# Side-chain replacements in a nanobody against a DUF1830 protein

A loop tyrosine, able both to pack through its ring and to hydrogen-bond through its hydroxyl, was the most distinctive residue at this site. The target was a DUF1830 domain-containing protein from an unclassified Leptolyngbya, and the binder was a nanobody. All structures and binding effects here were computed estimates that only experiments could confirm.

Target sequence: MTQILDVLPTRHPHQILCRYSNRSPNLQVVHIANIPHWYFERVVFPHDSLLFAAILGATLEIYGVEGITTLRADSIPCERLQMTPSD

Starting nanobody: QVQLQESGGGLVQPGGSLRLSCAASGLSGVVIRMSWYRQAPGKERELVATTSAISGKEQYADSVKGRFTISRDNAKNTVSLQMNSLKPEDTAVYYCNLRLILGNRLYDYWGQGTQVTVSS

Predicted structure:
Amino acid sequence: MTQILDVLPTRHPHQILCRYSNRSPNLQVVHIANIPHWYFERVVFPHDSLLFAAILGATLEIYGVEGITTLRADSIPCERLQMTPSD
Amino acid sequence: QVQLQESGGGLVQPGGSLRLSCAASGLSGVVIRMSWYRQAPGKERELVATTSAISGKEQYADSVKGRFTISRDNAKNTVSLQMNSLKPEDTAVYYCNLRLILGNRLYDYWGQGTQVTVSS
């Protein structure tokens, strides 16, 4: 069963199902902000995974939160997070 | 100790405008999101507008798109809601919400609310 954690606008036919795992001991905030008129943001708990649908070309930006500082941990094209049949 | 103080509510005629403000004090940790919610009598509290403190992206309820604008002043720890073209359906108590991360935990804080009444 494919799990979709967010819903894209129906006008975007090129959607891929993605999985992101927070392999750190800290809370992370992740977002997609490079798709016009669509925004995605989630908190991902330490050692937890997030399943979500994204448009091809979307970039997931990962921000770690440590103490009083948000730090950009990574910027990942969602195509690299695409789930495969063996997932 | 985080405290949120809303202001700017009141009575206004249909088509009028109001600007709500929410001042935050006693902040610790990292603010990640600031929002305005509203609750009309007999209805559930609903999201009106929200902004990410990380990206600055804004989202609005469909019922207020094009009429309301959320904005943030980081230097003053203030979030505002400019409400234009007000309708009787906008009558509600408006609540400020702030979400932050401190000590690897997620916290939500709420103001006490400010009344907005749109009536002729």
């Amino acid at each position: 069963m494919t799990q979709i954690l967010d819903v894209l606008p129906t006008r975007h036919p090129h959607q891929i199902l993605c999985r992101y795992s927070n392999r750190s001991p800290n809370l992370q905030v992740v977002h997609i902000a490079n798709i016009p008129h669509w925004y995605f943001e989630r908190v991902v708990f330490p050692h937890d995974s997030l399943l979500f649908a994204a448009i091809l070309g979307a970039t997931l930006e990962i921000y770690g939160v440590e103490g009083i500082t948000t730090l950009r941990a990574d910027s990942i094209p969602c195509e690299r997070l695409q789930m495969t049949p063996s997932d | 100790q985080v405290q949120l103080q809303e202001s700017g509510g009141g009575l206004v005629q249909p088509g009028g405008s109001l600007r709500l403000s929410c001042a935050a004090s006693g902040l610790s940790g990292v603010v990640i999101r600031m929002s305005w919610y509203r609750q009309a009598p007999g209805k559930e509290r609903e999201l009106v507008a929200t902004t990410s403190a990380i990206s600055g992206k804004e989202q609005y309820a469909d019922s207020v798109k094009g009429r309301f604008t959320i904005s943030r002043d980081n230097a003053k720890n203030t979030v505002s809601l400019q409400m234009n073209s007000l309708k009787p359906e906008d009558t509600a108590v408006y609540y400020c919400n702030l979400r932050l991360i401190l000590g690897n935990r997620l916290y939500d804080y709420w103001g006490q609310g400010t009344q907005v009444t749109v009536s002729s």

Numbering runs sequentially along each chain rather than by an antibody scheme. Every replacement was in the nanobody, and each candidate was compared with the parent sequence, meaning the best design up to that point.

## I54S

Ile54 in CDR2 packed against the target's Val29 and Tyr63. With serine there, the candidate was strongly disfavored by the calculation. No reliable binding pose emerged, probably because a small polar side chain could not cover those hydrophobic strand residues.

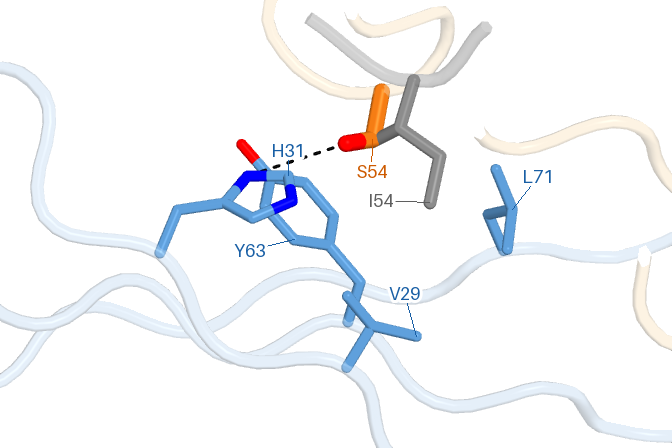
I54S is shown near Val29, His31, Tyr63 and Leu71, with the old side chain gray, the new one orange and target residues blue. Dashes in these pictures mark polar contacts in a single prediction; only those that persist from model to model count as bonds in the text.

## G29S + L106S

Gly29 in CDR1 only grazed target Ile68, while Leu106 in CDR3 rested on target Val43. This candidate ranked far lower and had no dependable pose. Losing the leucine's nonpolar contact was a plausible cause, although replacing a flexible glycine may also have mattered.

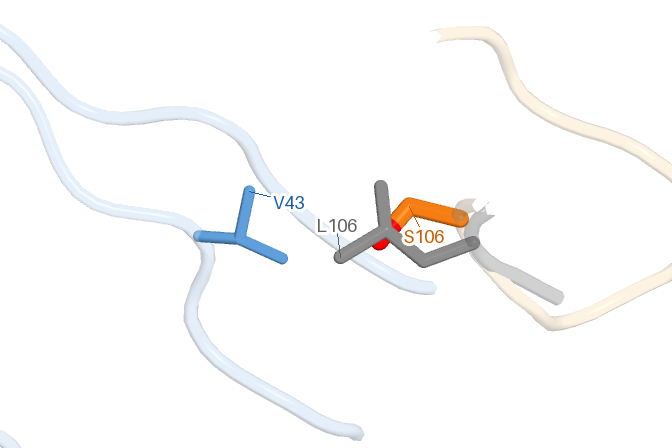
L106S is overlaid on the earlier pose beside target Val43.

## S52R + S55N + Q59I

All three CDR2 positions met target Tyr39: Ser52 hydrogen-bonded to it and to target Glu41, Ser55 hydrogen-bonded and packed, and Gln59 packed. A much weaker binder was expected, and its placement was uncertain. Changing so many of the tyrosine's partners at once may have disrupted their fit.

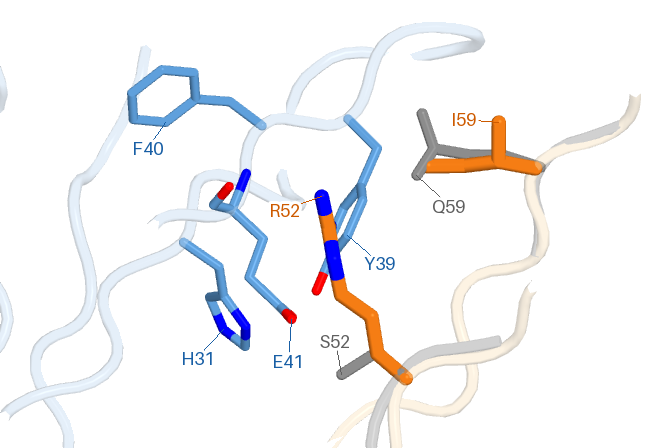
S52R and Q59I are overlaid on the earlier pose near target His31, Tyr39 and Glu41.

## R33Y + S52K + S55Y

Arg33 in CDR1 formed a salt bridge with target Glu41, alongside the hydrogen bonds from Ser52 and Ser55. The calculation heavily disfavored this set and found no convincing pose. Lysine could in principle have paired with the glutamate, but simply moving a positive charge nearby appeared insufficient.

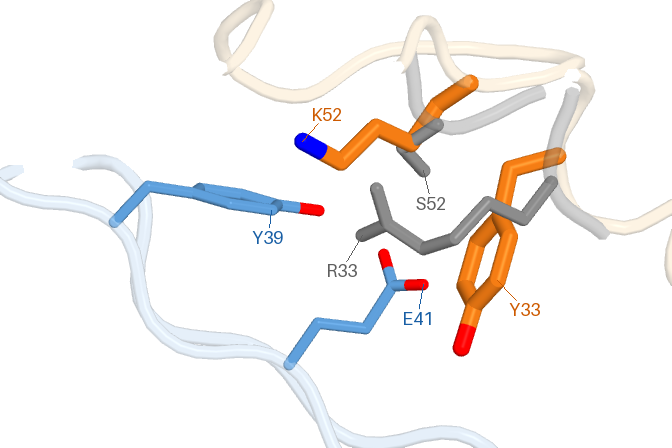
S52K and R33Y are overlaid on the earlier pose with target Tyr39 and Glu41.

## G29S + S52G + I54M

Gly29 lay at the edge of target Ile68, Ser52 bonded to target Tyr39 and Glu41, and Ile54 covered target Val29 and Tyr63. The candidate ranked lower, without a trustworthy pose. Glycine offered no side-chain hydrogen bond, and flexible methionine may have fitted less snugly than branched isoleucine.

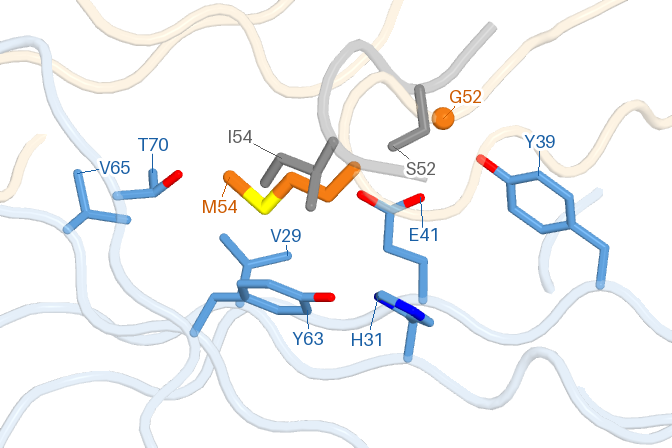
I54M and S52G are shown with target residues including Val29, Tyr39, Glu41 and Tyr63.

## S52F + K57R + I101P

Besides Ser52, this set changed Lys57 in CDR2, which lay against target Tyr39, and Ile101 in CDR3, which packed on target Leu27 and Val65. Weaker binding was predicted, and the pose was unresolved. Phenylalanine could not hydrogen-bond to target Glu41, and proline may have distorted CDR3, but their effects were inseparable.

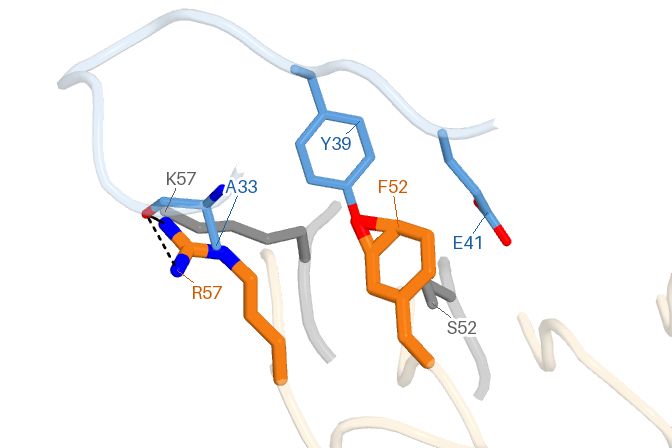
S52F and K57R are shown near target Ala33, Tyr39 and Glu41.

## S52D + S55A + R105G

Ser52 and Ser55 supplied hydrogen bonds around target Tyr39, whereas Arg105 in CDR3 just brushed target Leu27. The ranking fell steeply, with no credible pose. Aspartate may have been repelled by target Glu41, and alanine lacked the hydroxyl that had bonded to the tyrosine.

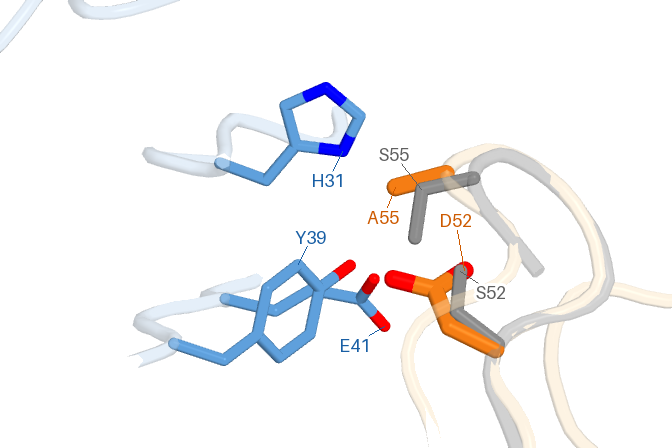
S52D and S55A are overlaid on the earlier pose near target His31, Tyr39 and Glu41.

## K57H

Lys57 packed against target Tyr39. Histidine in its place was favored by the calculation, and this candidate became the parent sequence. His57 kept the same partner, so the contacts alone did not explain the gain. A compact ring may have suited the aromatic surface better than a flexible chain.

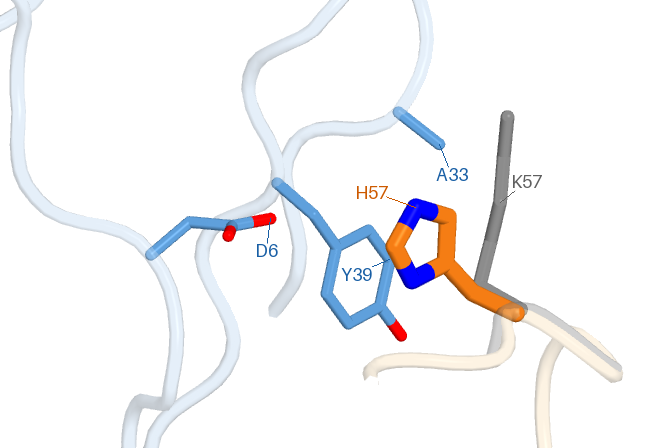
K57H is shown with target Asp6, Ala33 and Tyr39.

## S52H + A53V

Ser52 hydrogen-bonded to target Tyr39 and Glu41, while its CDR2 neighbor Ala53 made no lasting target contact. The pair was expected to give a stronger binder and was carried forward.

His52 packed on both target residues and hydrogen-bonded to Glu41, and Val53 remained out of contact. Ser55 gained packing on target His31, while the Arg33 salt bridge disappeared. Histidine's combination of a ring and a hydrogen-bond donor may have suited this spot, though valine could have helped shape the loop.

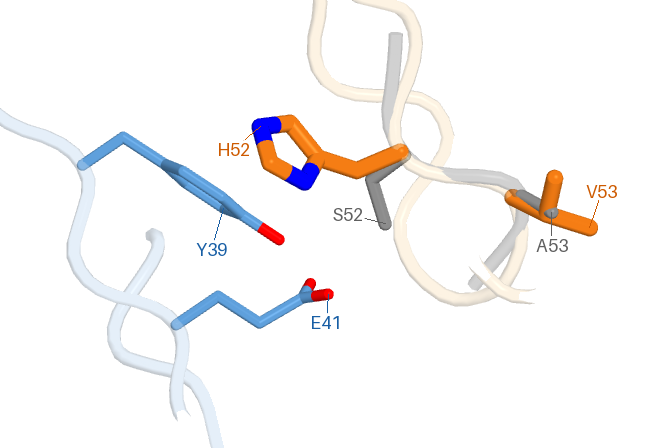
S52H and A53V are shown near target Tyr39 and Glu41.

## I32G + I101V

Ile32 in CDR1 packed on target Val29, and Ile101 on target Leu27 and Val65. Trimming both sent the candidate far down the ranking and left no reliable pose. Glycine removed an entire hydrophobic side chain and valine only one carbon, making I32G the likelier cause.

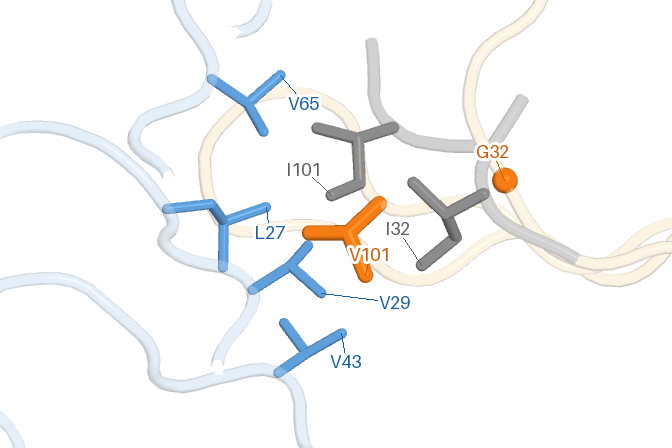
I101V and I32G are overlaid on the earlier pose with target Leu27, Val29, Val43 and Val65.

## V30T + I54V

Val30 in CDR1 sat against the target's Val65, Ile68 and Thr70, and Ile54 against its Val29 and Tyr63. This combination was strongly disfavored by the calculation. Thr30 hydrogen-bonded to the backbone of target Ile68, and Val54 retained only target Tyr63. The new bond apparently did not repay the lost nonpolar packing.

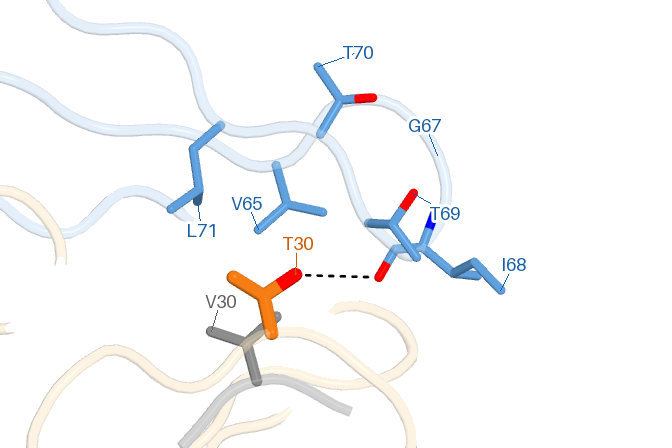
V30T is shown among target residues including Val65, Ile68 and Thr70.

## V30Q + N104E

Val30 contacted target Val65, Ile68 and Thr70, while Asn104 in CDR3 hydrogen-bonded to the backbone of target Pro25 and Leu27 and packed on target Asn26. Predicted binding was much weaker. Gln30 kept only Val65, and Glu104 merely skimmed the target's Pro25, Leu27 and Phe45. Both longer polar side chains seemed poorly matched to these surfaces.

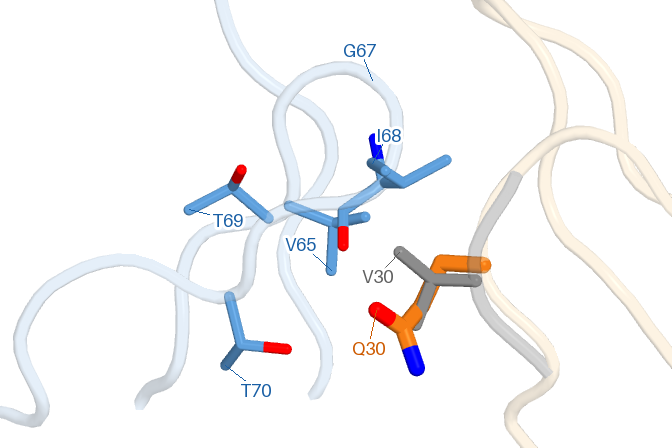
V30Q is shown near target Val65, Ile68 and Thr70.

## V30A + N104S

Here the hydrophobic contact at Val30 and the backbone-binding amide of Asn104 both gave way to smaller groups. The candidate ranked far below the parent sequence. Its pose shifted: Ala30 met target Leu71, Ser104 hardly reached target Pro25 and Leu27, and Ser55 lost target His31. The shorter side chains probably could not hold the original alignment.

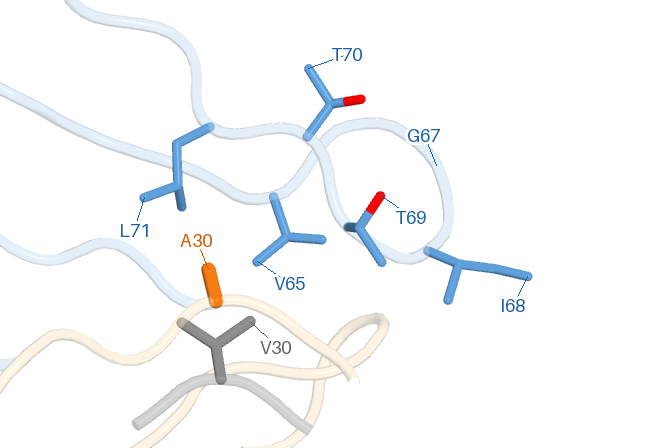
V30A is shown with target residues including Val65, Ile68 and Leu71.

## V30P + N104D

Val30, on the patch around target Val65, became proline, and Asn104, bonded to the target backbone, became aspartate. The calculation disfavored the pair by a wide margin. Pro30 still packed on target Val65 and Ile68, but Asp104 only grazed target Leu27 and Phase45's position. Aspartate resembles asparagine but lacks its hydrogen-bond donor, a plausible explanation, although proline's rigidity could also have contributed.

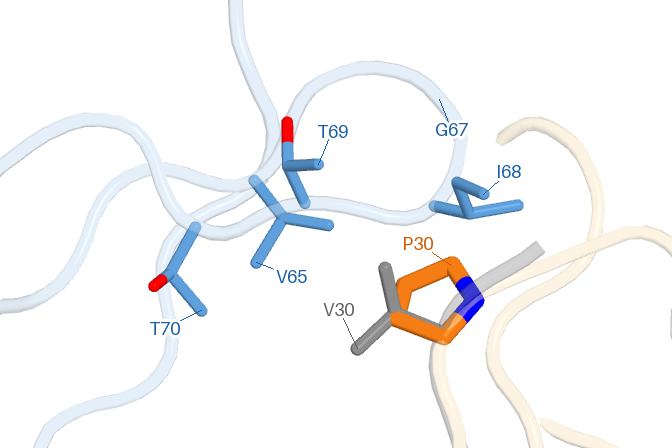
V30P is shown near target Val65, Ile68 and Thr70.

## H52S + E58T + R105E

His52 packed on target Tyr39 and Glu41 and bonded to the latter, Glu58 in CDR2 had no steady partner, and Arg105 brushed target Leu27. The result was expected to be a weaker binder. Ser52 bonded to Glu41 and the Arg33 salt bridge returned, while Thr58 and Glu105 added no contacts. This suggested that histidine's packing outweighed the salt bridge, though the other replacements altered charge too.

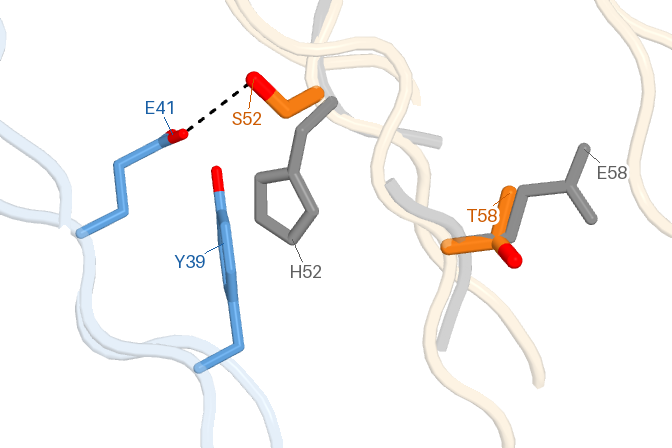
H52S and E58T are shown near target Tyr39 and Glu41.

## S28E + I101V + G103R

Ser28 in CDR1 and Gly103 in CDR3 had no persistent target contacts, and Ile101 packed on target Leu27 and Val65. This candidate ranked higher and became the parent sequence.

Val101 kept both partners, consistent with I32G having caused the earlier loss, while Glu28 and Arg103 made no steady contact. Asn104 gained packing on target Pro46, and Val30 lost target Thr70. The contacts did not clearly explain the improvement, and no single replacement could take the credit.

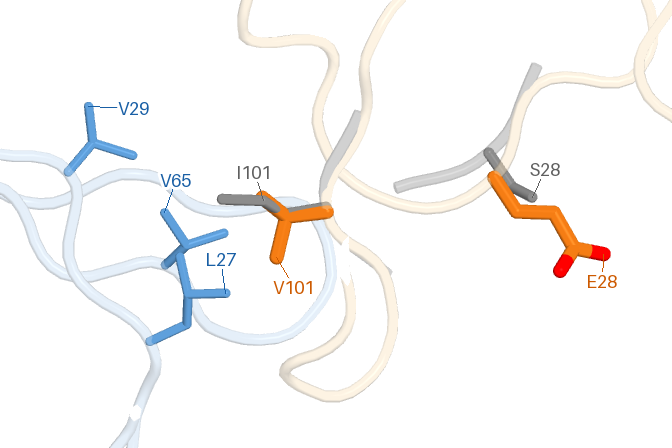
I101V and S28E are shown with target Leu27, Val29 and Val65.

## What the target wanted from a binder

The best design carried S28E + S52H + A53V + K57H + I101V + G103R. It ranked far above the starting nanobody, with a confidently predicted interface.

Final nanobody: QVQLQESGGGLVQPGGSLRLSCAASGLEGVVIRMSWYRQAPGKERELVATTHVISGHEQYADSVKGRFTISRDNAKNTVSLQMNSLKPEDTAVYYCNLRLVLRNRLYDYWGQGTQVTVSS

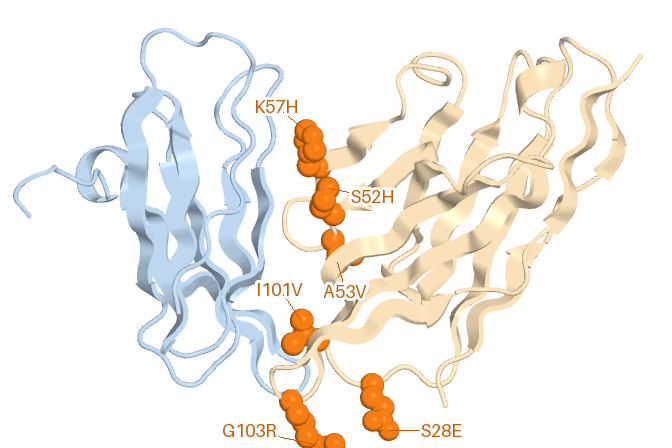
The final complex is shown with the target pale blue, the binder pale orange and the changed side chains as orange spheres.

The predictions favored branched hydrophobic side chains over the target's Leu27, Val29, Val43, Tyr63, Val65 and Ile68, supplied by the nanobody's Val30, Ile32, Ile54, Val101 and Leu106. Around target Tyr39 and Glu41, they favored histidines at binder positions 52 and 57, with Ser55 keeping its hydrogen bond. At binder position 104, they favored asparagine's neutral amide against the backbone of target Pro25 and Leu27.

The changes to avoid were polar or much smaller residues on the hydrophobic patches, charged residues at position 52, and replacements of Asn104. Most of these were tested in combination, so their individual costs remained inferences.